# An Antibody Interface on a Redox-Active Disulfide Protein

A histidine lies beside a proline, between two cysteines, in the redox-active disulfide protein of Methanobrevibacter. Its ring can both pack against other side chains and form hydrogen bonds, making it a landmark for the antibody Fv designed against this target.

Target sequence: MVYKVEVFTSPTCPHCPGAVRLVEKAKEELGDALDVTIYNTAEAEAMEIARKYHIMYVPTIIIDGEIKFQGAPSYDELMAELK

Starting design: VH: QVQLPESGPRLVKPSETLSLTCSVSGESITSGGNYWTWIRQHPGKGLEWIGNIYPGGTADYSPSLKTRLTISIDTSKNQFYLRLNSATAADTAVYYCAREGYDFLSYAWAHVGMDVWGQGTTVTVSS VL: DIVMTQSPLSLPVTPGEPASISCRSSQSLVNEYGINFLDWYLQKPGQSPQLLIYLASNRASGVPDRFSGSGSGTYFTLKISRVEAEDVGVYYCMQLYNEPFTFGQGTKVEIK

Backbone model:
């Protein structure tokens, strides 16, 4: 099974680089089991997707179409959702 | 207007836990995409970031304090908290809570700084 | 940790004259989008800090237009075009590029 992981970020968000690094670390560990997309909400298409999900915080991590984390989780918390 | 009064004991004995409350008034702590922050200022010194939390309960901590520090939030009381275990004289400071503001309605979750601060509360760690 | 160094540490001023404060970071604060993660705060005597400038150059709501910020990468400047008596206090820069977020040591502005 492949997990679809979507990370919503903004260009001015101090907490967003940490979340991206955690998801990239998870992708390094799990390989083809993760399909990772990083969205930048300053881009119109990404903003419309974020609004459709009703995102309130950046970063937000969505796994298989469901909001799992608002803010950056720990690596252990992230990996627990990918098992 | 949004206000962030800090409260808690002004005198803490060494080795005891320093506990502070920030009460958010004028808005819901959950309504705006903001992070909630603790900052302290030692006597005659500058500002030190301690950590922050968002309503989902995940906290970020300054590495120098992380082993003794808990920041937590209670959305039903519209409050967030600082707990610093094993206090020493080095923890004597003015403690501020602050809103780390985001403009999530007008811009794609754009950072706008620590735009609201509490009045500060002085905590002295002394026997 | 990113070290923030302010200059000068003490700045005596005459009302009506310009003032300038600099802030250097031990590493670049600019991201891939050209955003500089540097804020400026003023702490007036006996008060809490207040936001002046966010992301290097954006004036916060209610801040007079005599305050301006500029710079990029590792070097930033706060300018007051015409100092007023109410501008006295300690000015801090703060980086939000990497945790732990850190402040400069402060610049005390006072009337000569």
């Amino acid at each position: 099974m492949v997990y679809k992981v979507e990370v919503f970020t903004s260009p001015t968000c101090p907490h967003c680089p940490g979340a991206v690094r955690l998801v990239e670390k998870a992708k390094e560990e799990l390989g083809d089991a993760l399909d990772v997309t990083i969205y930048n909400t300053a881009e119109a298409e990404a903003m419309e997707i974020a609004r459709k999900y009703h995102i309130m915080y950046v970063p937000t991590i969505i796994i298989d179409g469901e909001i799992k984390f608002q803010g950056a989780p720990s690596y252990d918390e992230l990996m627990a959702e990918l098992k | 207007q949004v206000q962030l009064p800090e409260s808690g004991p002004r005198l803490v004995k060494p080795s005891e836990t320093l506990s502070l409350t920030c009460s958010v008034s004028g808005e819901s702590i959950t309504s705006g995409g903001n992070y909630w922050t603790w900052i302290r200022q030692h006597p005659g010194k500058g500002l030190e970031w301690i950590g922050n939390i968002y309503p989902g309960g995940t906290a970020d901590y300054s590495p120098s304090l992380k082993t003794r520090l808990t920041i937590s939030i209670d959305t039903s009381k519209n409050q967030f908290y600082l707990r610093l275990n094993s206090a020493t004289a080095a923890d004597t400071a003015v403690y501020y809570c602050a809103r780390e503001g985001y403009d999530f309605l007008s811009y794609a979750w754009a950072h706008v700084g620590m735009d609201v601060w509490g009045q500060g509360t002085t905590v002295t760690v002394s026997s | 940790d990113i070290v923030m160094t302010q200059s000068p540490l003490s700045l005596p001023v005459t009302p009506g004259e310009p003032a300038s404060i600099s802030c250097r970071s031990s590493q670049s604060l600019v991201n891939e989008y050209g955003i500089n993660f540097l804020d400026w705060y003023l702490q007036k005597p006996g008060q809490s800090p207040q936001l002046l400038i966010y992301l290097a150059s954006n004036r916060a709501s209610g801040v007079p237009d005599r305050f301006s910020g500029s710079g990029s990468g590792t070097y930033f400047t706060l300018k007051i075009s015409r100092v007023e008596a109410e501008d006295v206090g300690v000015y801090y820069c703060m980086q939000l590029y990497n945790e732990p977020f850190t402040f400069g040591q402060g610049t005390k502005v006072e009337i000569k």

All structures and binding outcomes here are computed, and none has been checked by experiment. Binder residues carry the prefix VH or VL, and unprefixed residues belong to the target. Numbering runs sequentially along each chain and follows no antibody scheme.

At the start, VL surrounds the loop from Pro11 to Pro14, while VH reaches His15, the Ile55 to Val58 loop and Gln70. Each mutant is made from, and compared with, the best design so far, called the working design.

## The VH loops around Tyr57 and Gln70

The VH Trp109Phe variant shows improved predicted binding and becomes the working design. In CDR-H3, phenylalanine gives up contact with Ala50 and a hydrogen bond to the Met56 backbone, but still lies against Thr41 and Ile55 through Val58. The smaller ring apparently suffices for this largely hydrophobic surface.

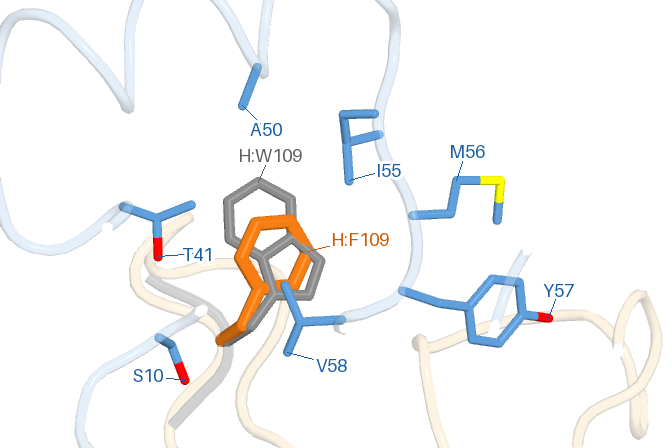
VH Trp109Phe, with the old side chain gray, the new one orange, and target residues including Ala50, Met56 and Val58 blue. Dashes in these pictures mark polar contacts in a single prediction; the description keeps to bonds found in a majority of the models.

The VH Tyr54Phe mutant looks like a large step backward in the model. This CDR-H2 ring still meets Gln70 and Gly71 and adds Tyr57, but loses its hydrogen bond to the Ala72 backbone. A ring of this size may need that polar anchor.

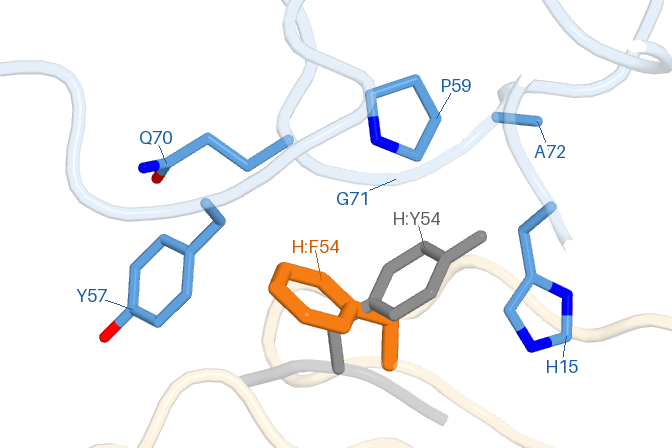
VH Tyr54Phe beside Tyr57, Gln70, Gly71 and Ala72.

With VH Gly33Ser and VH Gly57Ile, the binder is predicted to grip far worse, and it cannot be placed reliably. The first glycine only grazes Met56 and Tyr57, and the second has no steady contact. Loop shape may depend on glycine's flexibility, although the pair does not reveal which mutation matters.

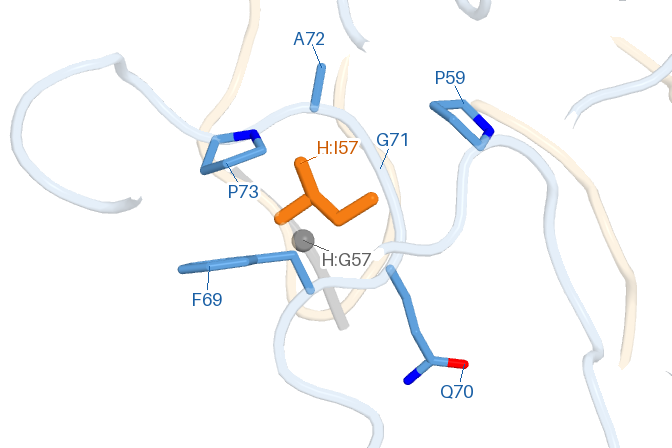
VH Gly57Ile, laid onto the earlier pose, near Gln70, Gly71 and Ala72.

## CDR-H3 and the VL cradle for Pro14

VH Phe104Trp with VH Ala108Ile probably makes no difference to predicted binding. Tryptophan only brushes Met56, where phenylalanine packs, while the isoleucine backbone gains a hydrogen bond to Thr41. Loss and gain may cancel, and neither mutation is kept.

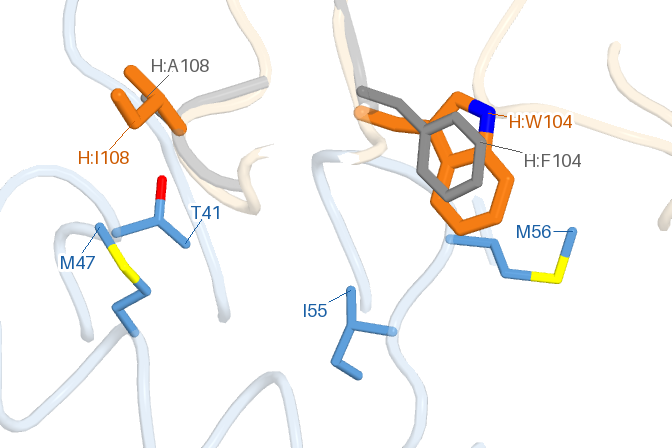
VH Phe104Trp and VH Ala108Ile near Thr41 and Met56.

The VL Leu96Val variant shows essentially unchanged computed binding and is set aside. Both side chains rest against Pro14 from CDR-L3, suggesting that a smaller hydrophobic group serves equally well.

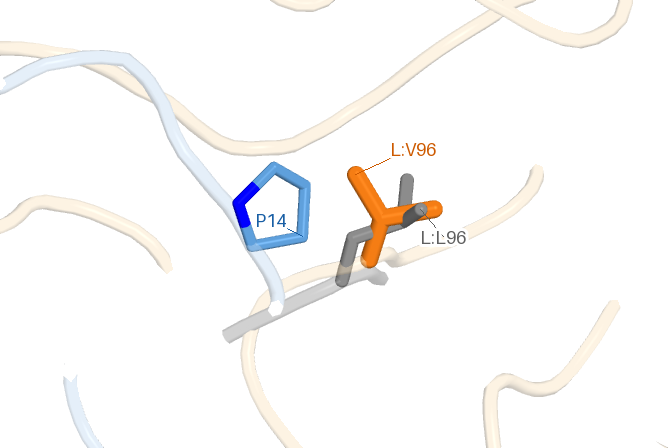
VL Leu96Val beside Pro14.

The binder bearing VH Phe109Ala and VH His111Glu is predicted to engage less tightly than the working design. Neither new residue holds a steady contact, so their packing against Ile55 through Val58, Thr12 and Pro14 disappears, and the pose shifts. New hydrogen bonds from VH Tyr102 to Ser10 and Thr12 apparently cannot compensate.

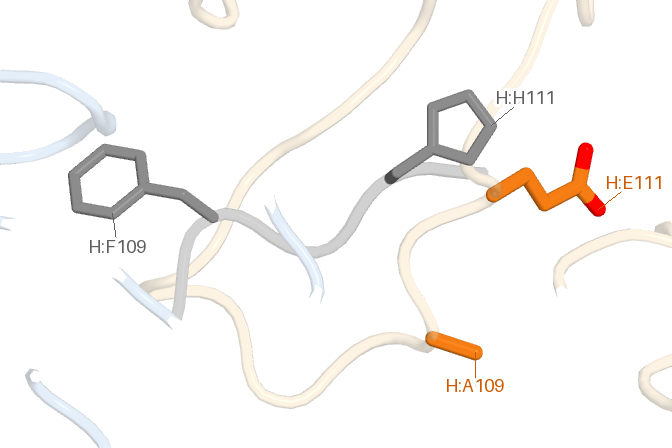
VH Phe109Ala and VH His111Glu, with the old binder laid onto the new pose.

The variant with VH Ser106Gly and VL Tyr33Ser shows sharply reduced predicted binding, with no dependable placement. VH Ser106 merely skims Met47, whereas VL Tyr33 covers Pro11 and hydrogen-bonds to Asn40. Losing that ring is a plausible cause, though a looser CDR-H3 could contribute.

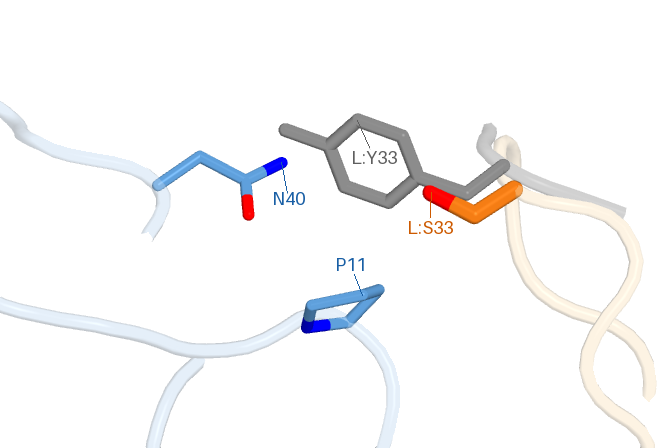
VL Tyr33Ser beside Pro11 and Asn40.

The VL Leu96Ser mutant looks like a major setback in the model, which finds no convincing bound arrangement. Since valine is tolerated here, the contact with Pro14 seems to need a nonpolar partner more than it needs leucine's length.

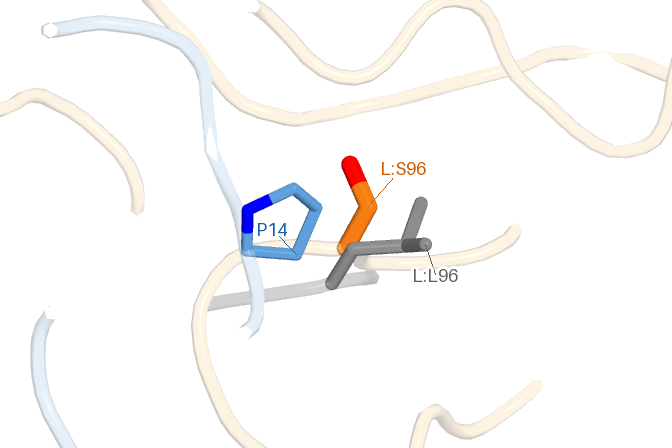
VL Leu96Ser, laid onto the earlier pose, beside Pro14.

## The flanks at Ala72 and Met47

VH Gly57Pro probably impairs binding severely, according to the prediction. Neither residue contacts the target steadily, but VH Pro55 leaves Tyr57 and VH Tyr35 loses its hydrogen bond to the Val58 backbone. Together with the earlier isoleucine mutant, this suggests that CDR-H2 needs a backbone shape that glycine allows.

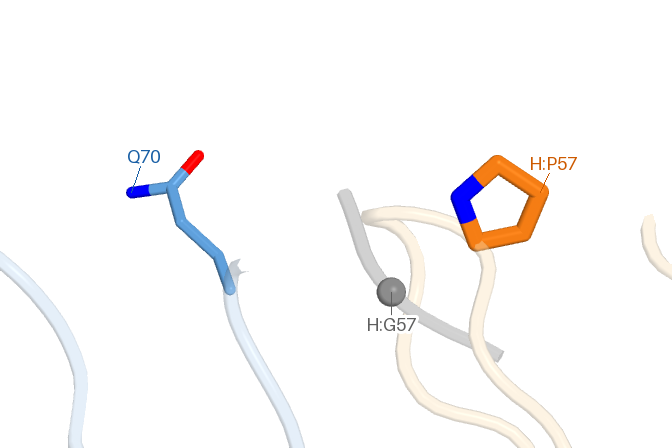
VH Gly57Pro near Gln70.

The variant with VH Tyr102Trp and VH Tyr107Phe shows poorer modelled binding. Tryptophan keeps the Cys13 contact and adds Pro14 and Val58, but phenylalanine loses the tyrosine's hold on Met47 and Arg51. The loss on that helix may outweigh the added packing.

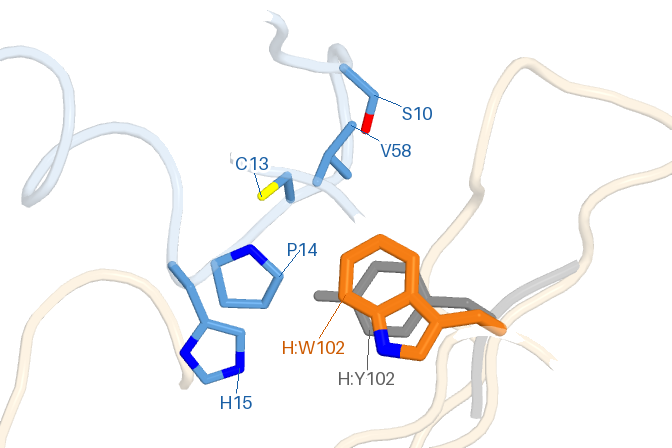
VH Tyr102Trp beside Cys13, Pro14 and Val58.

The binder bearing VH Phe104Asp and VH Tyr107Thr is expected to engage far less tightly than the working design. The first position lets go of Met56, and the second of Met47 and Arg51. Short polar side chains are probably poor substitutes for aromatic rings against methionine.

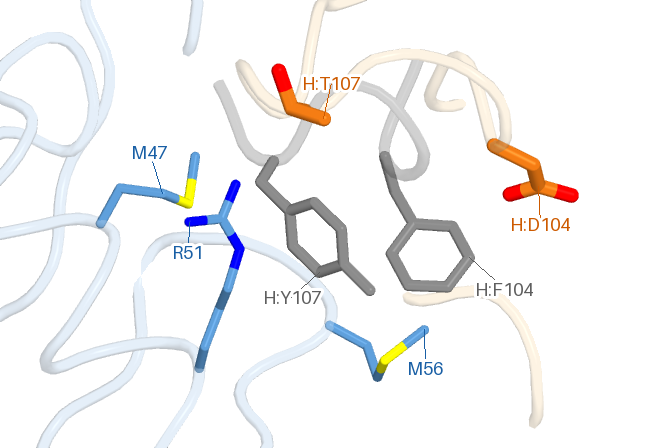
VH Phe104Asp and VH Tyr107Thr near Met47, Arg51 and Met56.

The variant with VH Tyr54Trp and VH Ala108Arg shows improved predicted binding, and both mutations enter the working design. Tryptophan meets Tyr57, Gln70 and Gly71, nearby VH Thr58 settles against Gly71 and Ala72, and the arginine backbone bonds to Thr41. Like phenylalanine, tryptophan lacks the Ala72 hydrogen bond, but its broader ring may compensate. Neither mutation can be credited alone.

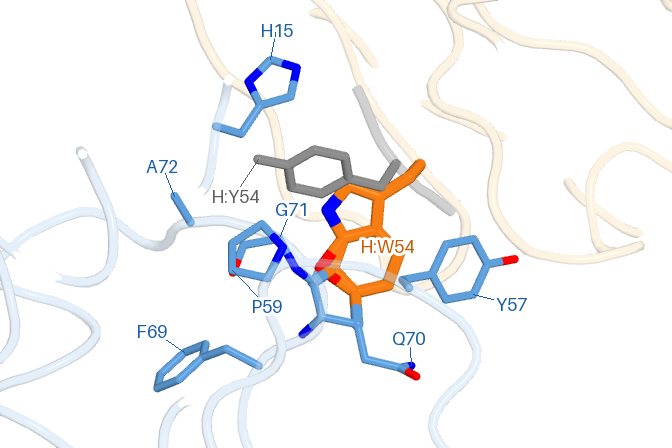
VH Tyr54Trp among His15, Tyr57, Gln70 and Gly71.

## Around Pro14 and His15

The mutant combining VL Phe37Lys and VL Phe101Tyr looks far worse in the model and has no trustworthy pose. The original rings flank Pro14, with VL Phe37 also reaching Thr12 and Cys13, and VL Phe101 reaching His15. A charge, an added hydroxyl or both may disrupt this nonpolar lining.

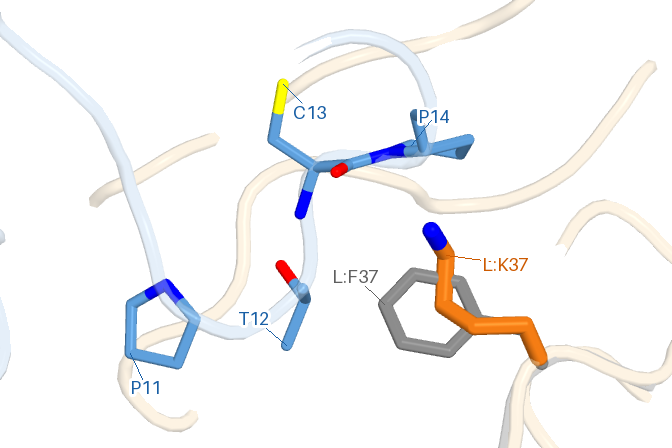
VL Phe37Lys, laid onto the earlier pose, beside Thr12, Cys13 and Pro14.

With VH Tyr35Asn and VH Gly56Arg, the binder is predicted to grip far better, and it becomes the working design. Arginine adds packing against Gln70, while asparagine in CDR-H1 only grazes His15, which tyrosine packs against. His15 also loses hydrogen bonds from VH Asp60 and VL Glu99. The new Gln70 contact may help, but the contacts do not explain so large a gain.

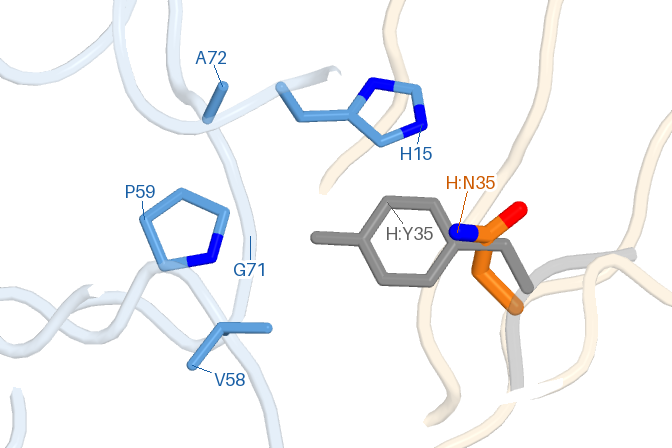
VH Tyr35Asn near His15, Val58 and Pro59.

## The Tyr57 face and the Thr12 edge

VH Pro55Glu with VH Tyr107Trp probably weakens binding greatly, as modelled. Glutamate loses proline's contact with Tyr57, and tryptophan keeps Met47 but not Ala50. Either a less rigid CDR-H2 or an oversized ring against the helix could be responsible.

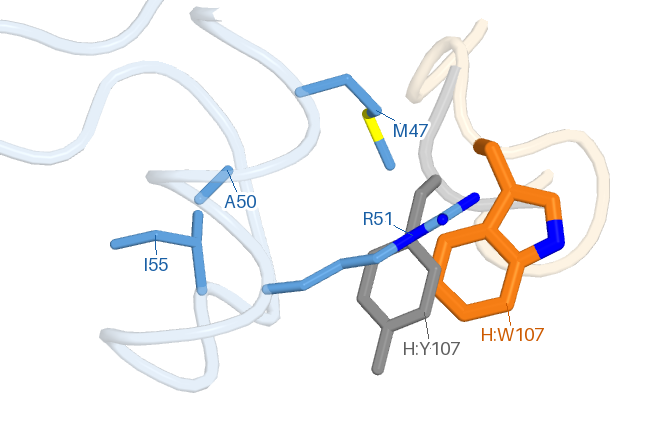
VH Tyr107Trp beside Met47, Ala50 and Arg51.

The VH Trp54Arg variant shows much poorer predicted binding. In the working design, tryptophan spans His15, Tyr57, Gln70, Gly71 and Ala72. Arginine retains only Tyr57 and Gly71, and VH Thr58 also loses Gly71 and Ala72. A flexible, charged chain seems unable to replace the broad ring.

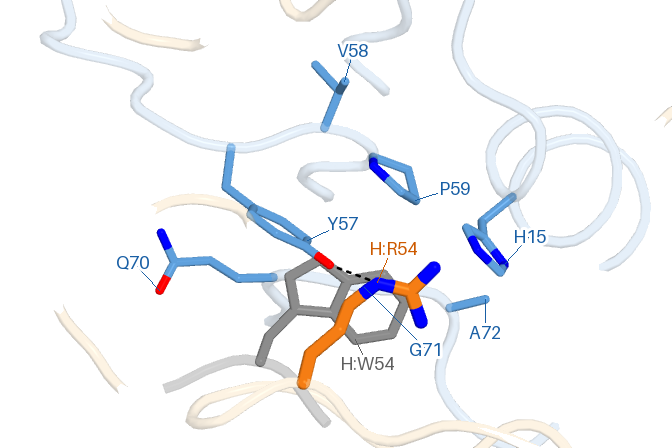
VH Trp54Arg among His15, Tyr57, Gly71 and Ala72.

The binder bearing VL Leu55Asn is predicted to engage about as tightly as the working design, which stays unchanged. This CDR-L2 position eases away from Thr12, while VH Asp60 regains its hydrogen bond to His15. The leucine contact may be minor, or the two changes may offset each other.

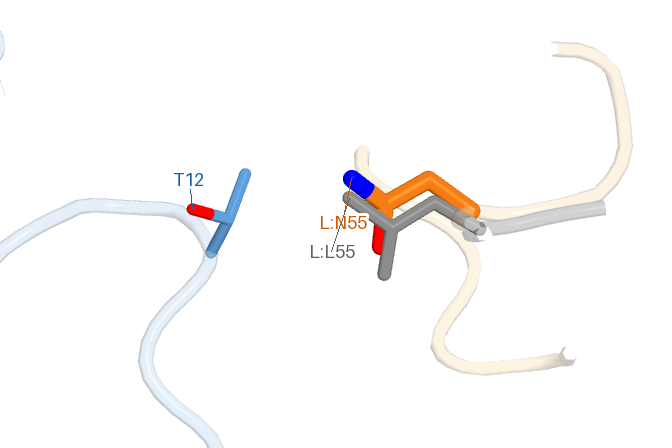
VL Leu55Asn beside Thr12.

## The whole interface

The best design carries Tyr35Asn, Tyr54Trp, Gly56Arg, Ala108Arg and Trp109Phe, all in VH. Its interface is modelled with confidence, and its predicted binding is far better than that of the starting design.

Final design: VH: QVQLPESGPRLVKPSETLSLTCSVSGESITSGGNNWTWIRQHPGKGLEWIGNIWPRGTADYSPSLKTRLTISIDTSKNQFYLRLNSATAADTAVYYCAREGYDFLSYRFAHVGMDVWGQGTTVTVSS VL: DIVMTQSPLSLPVTPGEPASISCRSSQSLVNEYGINFLDWYLQKPGQSPQLLIYLASNRASGVPDRFSGSGSGTYFTLKISRVEAEDVGVYYCMQLYNEPFTFGQGTKVEIK

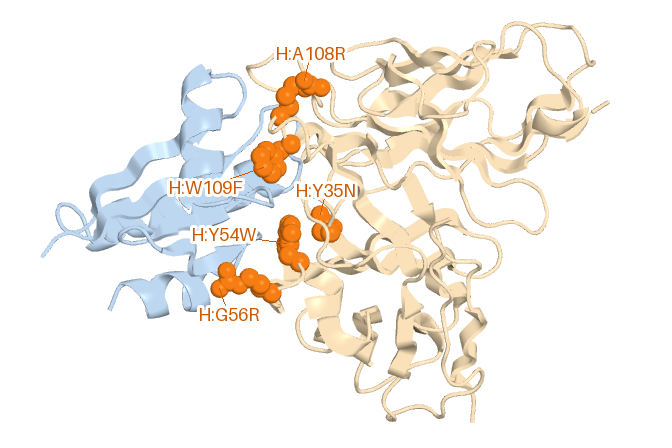
The final complex, with the target pale blue, the binder pale orange and the mutated side chains as orange spheres.

The predictions favor aromatic packing across the VH side: phenylalanine at VH 109 against Ile55 through Val58, tryptophan at VH 54 between His15, Tyr57 and Gly71, and VH Phe104 and VH Tyr107 against Met56 and Met47. They also favor asparagine at VH 35 paired with arginine at VH 56, which reaches Gln70. Hydrogen bonds supplement the packing, from VH Glu100 to His15 and from the CDR-H3 backbone to Ser10, Thr12 and Thr41.

On the VL side, they favor a largely nonpolar cradle for Pro11 through His15, with tyrosine at VL 33, phenylalanines at VL 37 and VL 101, and leucine or valine at VL 96. They argue against small polar or charged residues in that cradle, against stripping the rings from CDR-H3, and against replacing VH Gly57, which appears to matter without holding the target itself.